# Mutating a minibinder against a halobacterial output domain

The target was the halobacterial output domain-containing protein from Natronobacterium texcoconense.

Target sequence: MERGRSPSVSITVVEEIARREGVDPVDLTPPLHDVVDTDALDALFHTSGLEDANGNPTLEFSYHGYRICVDGPEAIDVTPDDRRSGAFGSGDS

Starting minibinder: NNISFRLTIEVPLPDGRTITQSLRARGSPPALKFIIRIFYRMVLHAIKAQAEEEGIDPEEFEELEERIEEAFEELMEKIEELARERQ

Predicted starting complex, target first:
Amino acid sequence: MERGRSPSVSITVVEEIARREGVDPVDLTPPLHDVVDTDALDALFHTSGLEDANGNPTLEFSYHGYRICVDGPEAIDVTPDDRRSGAFGSGDS
Amino acid sequence: NNISFRLTIEVPLPDGRTITQSLRARGSPPALKFIIRIFYRMVLHAIKAQAEEEGIDPEEFEELEERIEEAFEELMEKIEELARERQ
């Protein structure tokens, strides 16, 4: 196991979404790198000198029906888009 | 100092529809170039996906891509100028 290495932001996002969808990460369509510049995404959180006294850069975007919030290289939050939940909930009870 | 902001672009397509893309971010001046690169790919992807779905003329699509690329290159240059002027 490569325990001394943090996974990149792009890998973390893809793996979490694949887990939630119940698919292999390579089967997500479209792939994340088609939607965002994954080299830039990873560099934003792994390049020295980009943080300042207020902390790391932050980024929030949507992909594959999820809202992805990145507040640091190990602070990644993936949540379903609220519009999806609202669309399904009105007729179910 | 870090600034929270939202980038939004509305792209009119040749068929009269408009694609909107947004990115919310916070960053210092050195981080902005990476944030802009991320947003640029998001915009191009949204346009390509719509072009495939609606069957937009390939030549019109290429011209649109080139104009967007040029606009983002100019934005990158302006951001780097502003970062230098803040010293």
């Amino acid at each position: 196991m490569e325990r001394g290495r943090s996974p990149s932001v792009s890998i973390t996002v893809v793996e979490e979404i694949a887990r939630r969808e119940g698919v292999d990460p390579v089967d997500l369509t479209p792939p994340l790198h088609d939607v965002v510049d994954t080299d830039a995404l990873d560099a934003l959180f792994h390049t020295s000198g980009l943080e300042d006294a207020n902390g790391n850069p932050t980024l929030e975007f949507s992909y594959h029906g999820y809202r992805i919030c990145v507040d640091g290289p190990e602070a990644i939050d993936v949540t379903p888009d609220d519009r999806r939940s609202g669309a399904f909930g009105s007729g179910d009870s | 100092n870090n600034i929270s902001f939202r980038l939004t672009i509305e792209v009119p397509l040749p068929d009269g529809r408009t694609i909107t893309q947004s990115l919310r971010a916070r960053g210092s001046p050195p981080a902005l170039k990476f944030i802009i690169r991320i947003f640029y790919r998001m915009v191009l992807h949204a346009i390509k996906a719509q072009a495939e779905e609606e069957g937009i003329d390939p030549e019109e699509f290429e011209e649109l891509e080139e104009r967007i690329e040029e606009a983002f290159e100019e934005l990158m240059e302006k951001i780097e100028e502003l970062a230098r002027e803040r010293q």

None of these binders was made or tested, so every structure and outcome is a prediction.

## 1. Asn2His/Arg26Leu/Ile35Val

Arg26, on the binder's second strand, hydrogen-bonded to target Asn56 and Thr58. Loop residue Asn2 grazed target Asp52, and Ile35, in the first helix, rested on target Leu44. In this mutant, the predicted bond with the target was far weaker than in the starting design.

The binder shifted, with His2 meeting target Asn54 and Val35 adding target Pro57. Leu26 kept none of the arginine's hydrogen bonds, and the strand pairing slipped, which probably explained the loss.

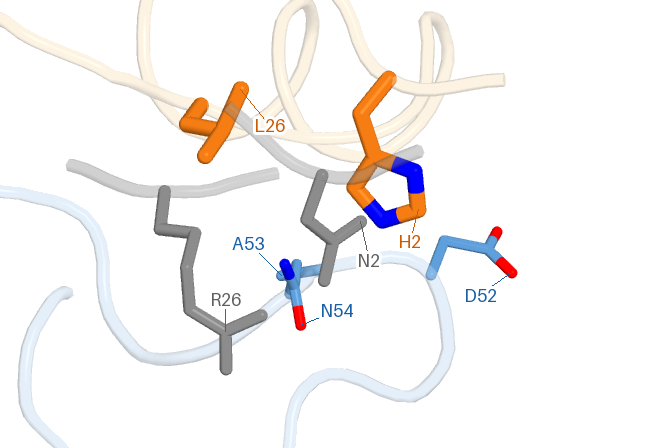
Arg26Leu and Asn2His near target Asp52 and Asn54, with the old binder overlaid on the new pose (old side chains gray, new ones orange, target residues blue). Each close-up shows one of several predicted models, with close polar atoms joined by dashes; the text goes by what most predictions agree on, which may be fewer bonds.

## 2. Ala25Leu/Arg41Val/Met42Leu

Strand residue Ala25 brushed target Thr58 and Leu59. In the first helix, Arg41 bonded to the backbone of target His33, and Met42 lay against target Val36 and Phe61. The computed consequence for complex formation was a large loss.

No reliable arrangement of the complex emerged, leaving the cause uncertain. Leucine may have been too bulky beside the target's strand.

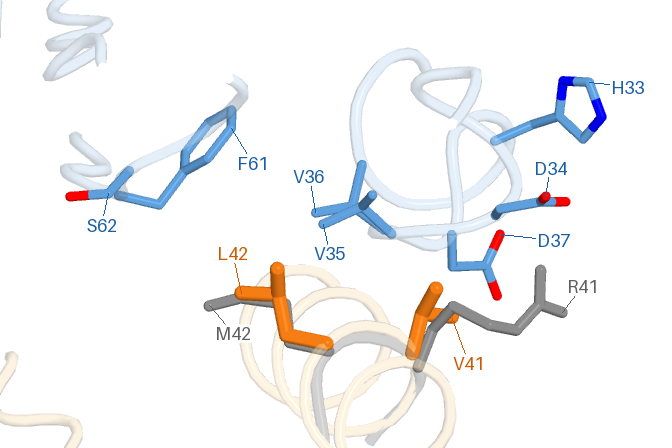
Met42Leu and Arg41Val, placed on the earlier pose, near target His33, Val36 and Phe61.

## 3. Arg24Glu/Arg26Ser/Met42His

The binder's Arg24 and Arg26 paired backbone to backbone with target Glu60 and Thr58, while Met42 covered target Val36 and Phe61. The prediction flagged this mutant as probably looser than the starting design.

The pairing survived, but Glu24 brought a like charge close to target Glu60, Ser26 lost target Asn56, and His42 lost the methionine's packing. Any of these could have contributed.

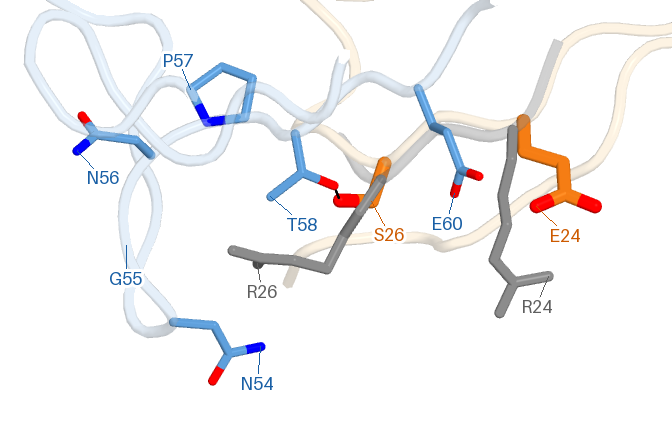
Arg26Ser and Arg24Glu beside target Asn56, Thr58 and Glu60.

## 4. Arg26Glu/His45Gln

Binder Arg26 reached the backbone of target Asn56. His45, in the first helix, sat against target Pro30, Asp34 and Val35 and bonded to the aspartate's backbone. In this binder, the mutations were predicted to reduce binding.

Glu26 lost target Asn56, and Gln45 kept only the packing against target Asp34 and Val35. A charged glutamate side chain cannot donate a hydrogen bond as arginine can, a plausible part of the cost.

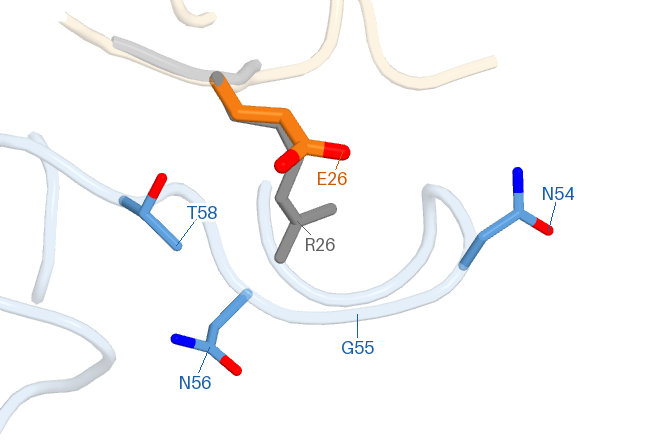
Arg26Glu beside target Asn56 and Thr58.

## 5. Leu23Val/Phe39Trp/Phe72Met

Strand residue Leu23 nestled against target Leu59 and Phe61, whereas the binder's helical Phe39 and Phe72 had no lasting target contact. The computed verdict was that the mutations destabilized binding.

Val23 touched only target Leu59. It was probably too short for this hydrophobic patch, although the other mutations could have disturbed the binder's own packing.

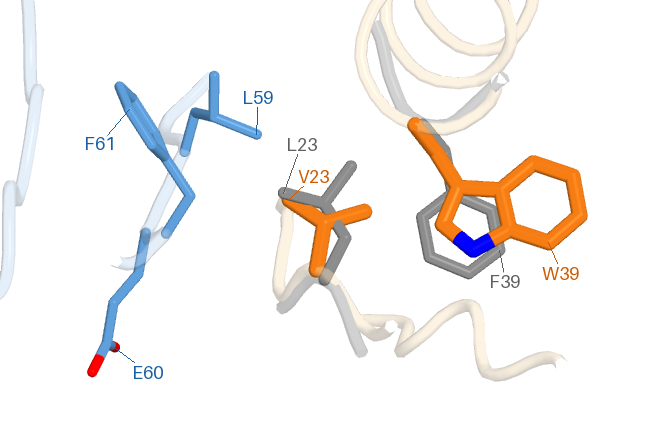
Leu23Val and Phe39Trp with target Leu59 and Phe61.

## 6. Asn1Arg/Leu23Val/Phe34Lys

Phe34, in the first helix, covered target Ala40, Ala43, Leu44 and Leu50. Binder Leu23 met target Leu59 and Phe61, and Asn1 grazed target Asn54. In this mutant, the modelled association was weaker than in the starting design.

The binder docked differently, with Lys34 against target Gly49, Val23 only skimming the target's strand and Arg1 free. A charged lysine probably suited the nonpolar patch poorly.

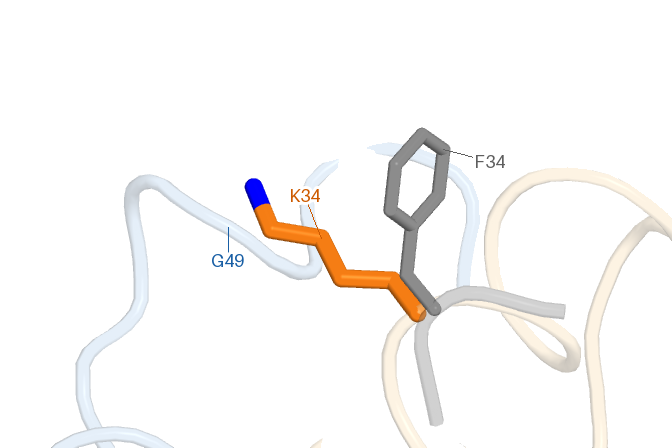
Phe34Lys near target Gly49, with the old binder overlaid on the new pose.

## 7. Arg24Lys/Ala25Leu

On the binder's strand, Arg24 paired with target Glu60, and Ala25 lightly touched target Thr58 and Leu59. For complex formation, the predicted result was a large loss.

The complex could not be placed reliably. Since lysine preserved the charge, crowding by Leu25 seemed the likelier cause.

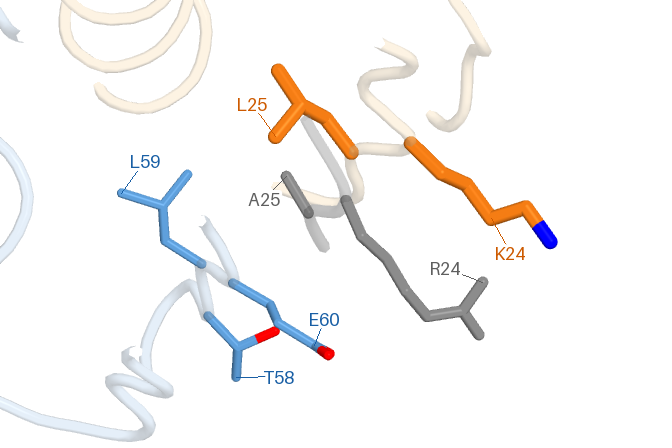
Arg24Lys and Ala25Leu, placed on the earlier pose, near target Thr58, Leu59 and Glu60.

## 8. Ile35Val/Tyr40Arg

In the first helix, Ile35 leaned on target Leu44, while Tyr40 had no regular target partner. The prediction marked this mutant as probably indistinguishable from the starting design, which was retained.

Val35 still reached target Leu44, and Arg40 stayed out of contact, suggesting that a slightly smaller hydrophobic residue sufficed at position 35.

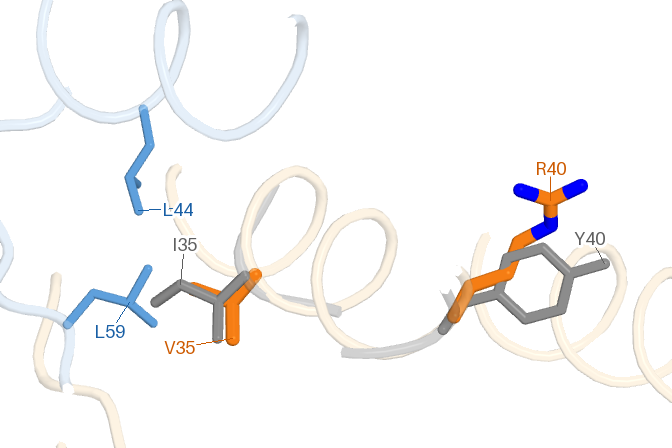
Ile35Val and Tyr40Arg with target Leu44 and Leu59.

## 9. Ala25Arg/Arg26Trp/Ser28Arg

Binder Ala25 skimmed the target's strand, Arg26 bonded to target Asn56 and Thr58, and loop residue Ser28 bonded to the backbone of target Leu50. Together, the mutations sharply reduced predicted binding.

There was no dependable pose to inspect. Large side chains may have kept the strands apart, consistent with the earlier Ala25Leu mutants.

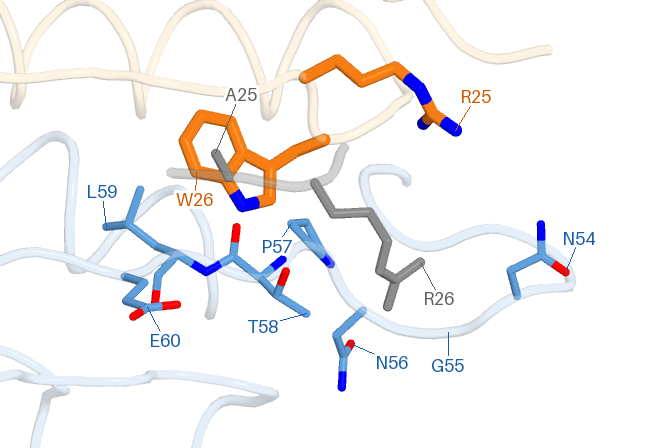
Arg26Trp and Ala25Arg, placed on the earlier pose, near target Asn56, Thr58 and Leu59.

## 10. Pro30Glu/Arg41Met/Met42Lys

Along the binder's first helix, Pro30 grazed target Gly49 and Leu50, Arg41 bonded to target His33, and Met42 covered target Val36 and Phe61. The change was computed to be neutral for binding and was not kept.

Glu30 settled against target Leu50. Met41 lost the hydrogen bond but still packed, while Lys42 preserved the methionine's contacts and bonded to the backbone of target Ser62. Gains and losses may have cancelled.

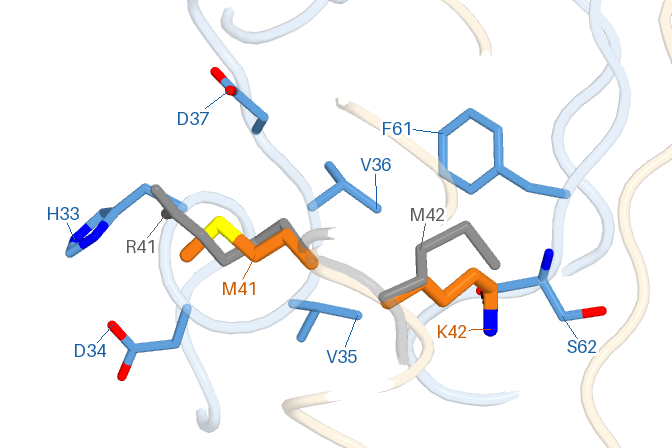
Arg41Met and Met42Lys near target His33, Val36, Phe61 and Ser62.

## 11. Gly27Val/Ser28Pro/Phe34Tyr

Gly27, ending the binder's second strand, had no stable target contact. Ser28 bonded to target Leu50, and Phe34 covered the patch around target Leu44. In this mutant, the predicted bond with the target was stronger, making it the best design so far and the parent of subsequent mutants.

Val27 now lay against target Leu44, which binder Ile35 largely released. Pro28 rested on target Leu50, and Tyr34 retained target Ala40, Ala43 and Leu44. The new nonpolar contacts probably helped, and valine and proline may have stiffened the turn.

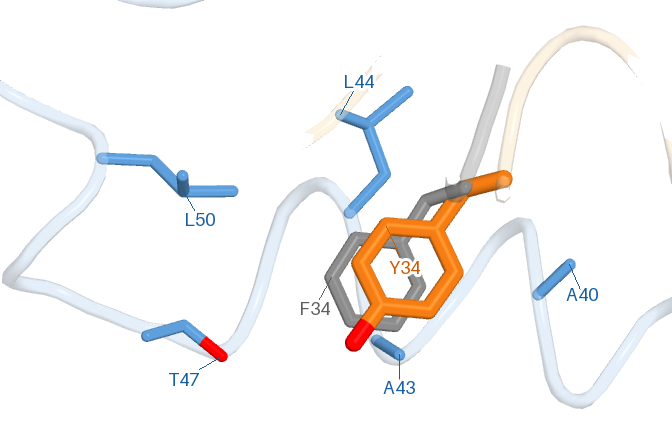
Phe34Tyr with target Ala40, Ala43, Leu44 and Leu50.

## 12. Asn2Asp/Ile35His/Ile38Tyr

Binder Asn2 now bonded to target Gly55, Ile35 brushed target Leu44 and Leu59, and Ile38 fitted among target Val36, Ala40 and Leu41. The modelled effect on complex formation was a loss against the best design so far.

The pose shifted, with Tyr38 on target Ala40, Ala43 and Leu44, His35 on target Leu44 and Pro57, and Asp2 without its hydrogen bond. The rings may have displaced better packing, since binder Val27 left target Leu44.

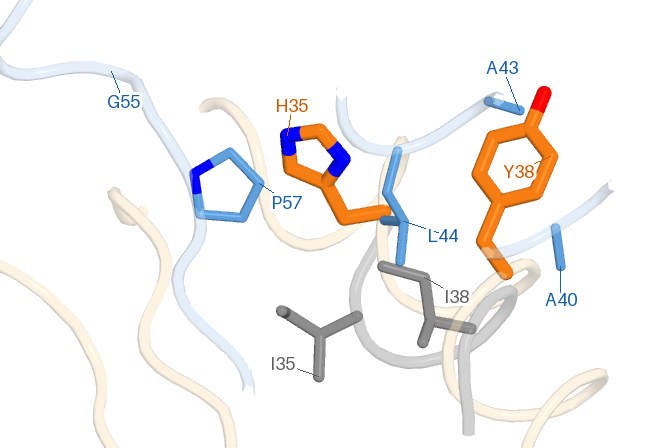
Ile38Tyr and Ile35His near target Ala40, Leu44 and Pro57, with the old binder overlaid on the new pose.

## 13. Glu73Arg/Ile79Val

Glu73 and Ile79 sat in the binder's second helix, without sustained target contact. The prediction flagged this mutant as probably tighter than the best design so far, and both mutations were carried forward.

Neither new residue engaged the target, so the contacts did not explain the gain.

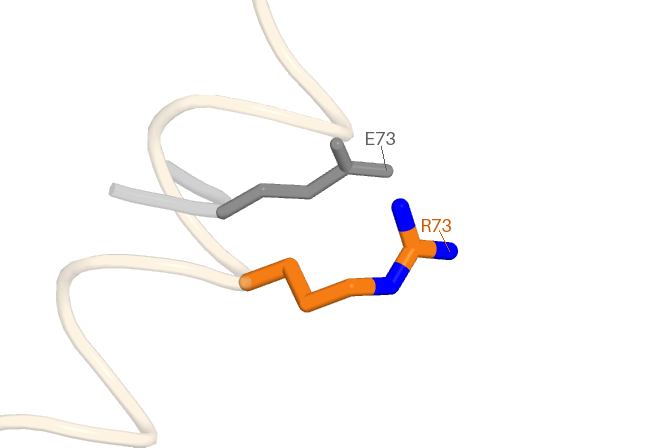
Glu73Arg, with no target residue close enough to draw.

## 14. Asn2Val/Leu23Phe/Arg37Met

Arg37, in the first helix, formed a salt bridge with target Asp37. Binder Leu23 touched target Leu59, and Asn2 grazed target Gly55 and Asn56. In this binder, the mutations greatly reduced computed binding.

Phe23 retained target Leu59 and Val2 remained peripheral, but Met37 kept only target Ala40. Losing the salt bridge was a likely cause, alongside a lost hydrogen bond between binder Arg26 and target Thr58.

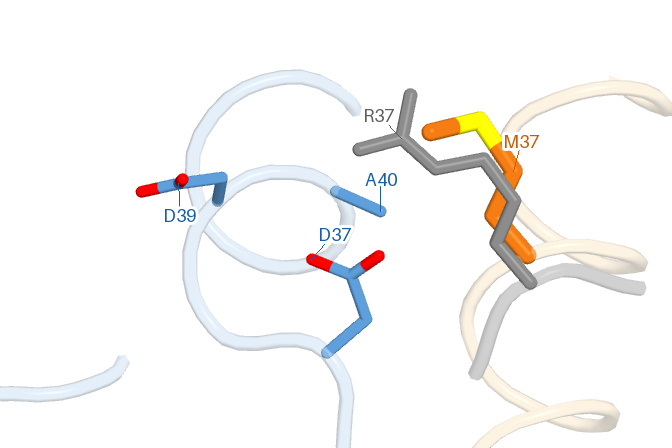
Arg37Met beside target Asp37, Asp39 and Ala40.

## 15. Leu23Arg/Arg24Asp/Arg26Ile

The binder's Leu23, Arg24 and Arg26 held target Leu59, Glu60 and Thr58, respectively. The predicted verdict was strong destabilization of binding.

Arg23 and Asp24 disengaged, and Ile26 kept only its backbone pairing. Putting a charge by a hydrophobic patch and an acid by target Glu60 probably peeled the strand away.

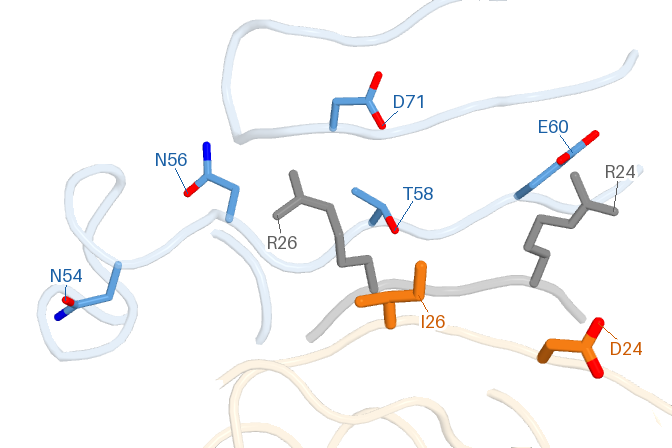
Arg26Ile and Arg24Asp with target Asn56, Thr58 and Glu60.

## 16. Asn1Ser/Tyr34Phe/Gln50Glu

Binder Asn1 grazed target Asn54, Tyr34 covered target Ala40, Ala43 and Leu44, and helical Gln50 lay outside the interface. In this mutant, the modelled association was about as strong as in the best design so far, which stood.

Phe34 made the same contacts, Ser1 remained peripheral and Glu50 stayed free. The tyrosine hydroxyl therefore seemed dispensable.

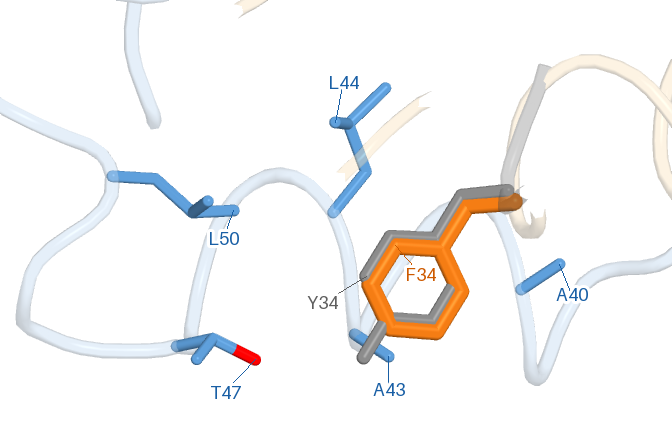
Tyr34Phe with target Ala40, Ala43 and Leu44.

## 17. Asn1Ser/Pro30Val/Arg86Ser

Binder Asn1 lightly touched target Asn54, while the binder's Pro30 and Arg86, in separate helices, had no persistent target contact. The computed consequence for complex formation was a gain, and this became the best design so far.

Ser1 brushed target Asp52, Val30 brushed target Leu50, and Ser86 stayed free. The benefit was probably indirect, because target Asp52 now formed a salt bridge with binder Arg26 and a hydrogen bond with the backbone of binder Asn2. No single mutation could be credited.

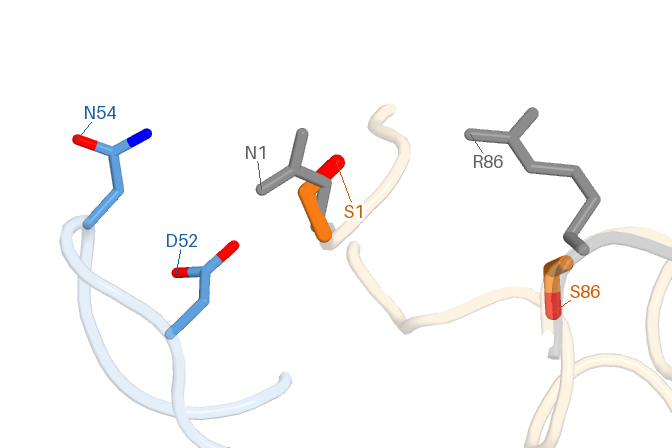
Asn1Ser and Arg86Ser with target Asp52 and Asn54.

## 18. Asn2Asp/Arg26Tyr/Arg41Val

Binder Asn2 and Arg26 both held target Asp52, and Arg41 stretched along target His33 to Asp37. The prediction marked this mutant as probably much looser than the best design so far.

Asp2 moved to target Ala53, Tyr26 kept only backbone pairing, and Val41 lost target His33 and Asp34. Removing long, positive side chains while adding an acid probably suited this acidic surface poorly.

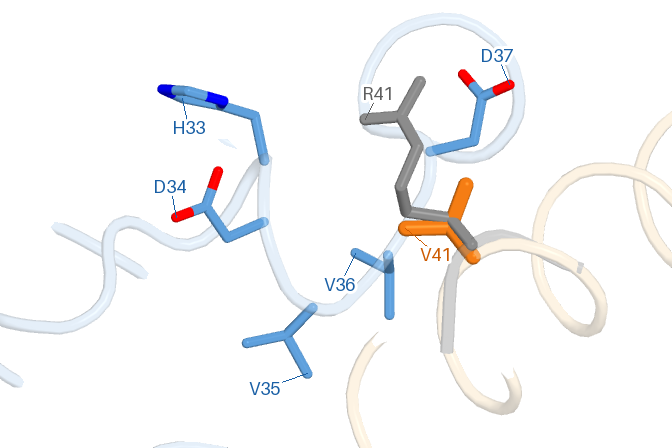
Arg41Val beside target His33 through Asp37.

## 19. Arg26Thr/Met42Trp

Binder Arg26 linked target Asp52, Asn56 and Thr58, while Met42 rested on target Val36 and Phe61. In this binder, the mutations were predicted to reduce binding severely.

Trp42 kept the packing and added target Ser62. Thr26 held target Thr58 but lost the arginine's other partners, and binder Asn2 also released target Asp52. That broken network probably outweighed anything tryptophan added.

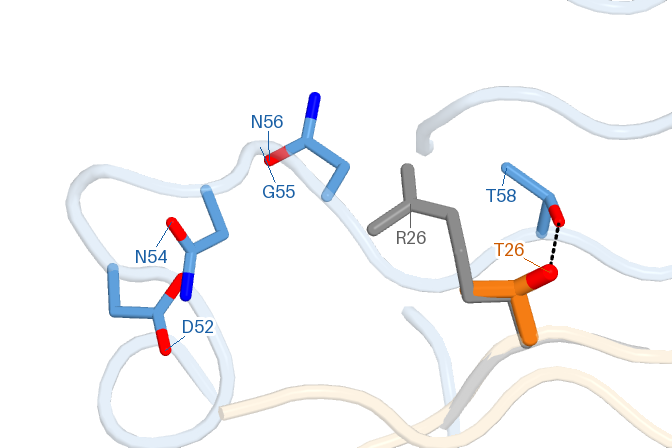
Arg26Thr with target Asp52, Asn56 and Thr58.

## The final design and what the predictions favored

Mutant 17 was the best overall, with far better predicted binding than the start. It carried Asn1Ser/Gly27Val/Ser28Pro/Pro30Val/Phe34Tyr/Glu73Arg/Ile79Val/Arg86Ser.

Final sequence: SNISFRLTIEVPLPDGRTITQSLRARVPPVALKYIIRIFYRMVLHAIKAQAEEEGIDPEEFEELEERIEEAFRELMEKVEELARESQ

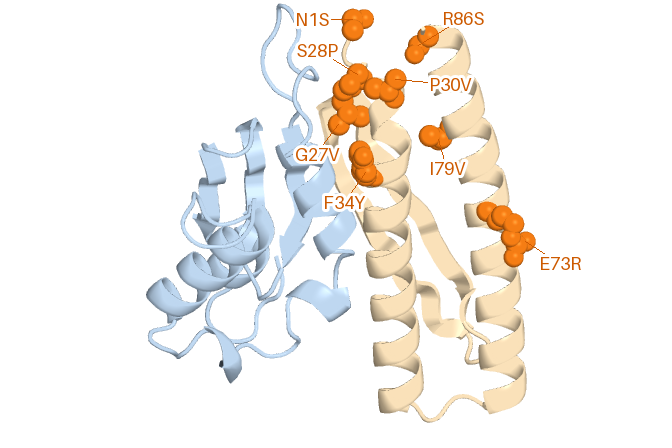
The final complex, with the target pale blue, the binder pale orange and side chains that differ from the start as orange spheres.

Because mutations always came in groups, preferences at single positions remained inferences. The predictions favored a binder strand paired with target Thr58 and Glu60, with leucine at 23, a small residue at 25 and arginine at 26 to reach target Asp52 and Asn56, supported by binder Asn2. Every mutant that replaced Arg26 fared worse. Just beyond it, nonpolar Val27 and Pro28 suited target Leu44 and Leu50.

On the binder's first helix, the predictions favored phenylalanine or tyrosine at 34, compact hydrophobic residues at 35 and 38, and arginine at 37 opposite target Asp37. Long side chains at 41 and 42, together with His45, covered the surface around target Val35 and Val36.

The predictions argued against bulk at binder position 25, rings at 35 and 38, charges at 23 or 34, and acids at 2, 24 or 26, where this target already presented negative charges.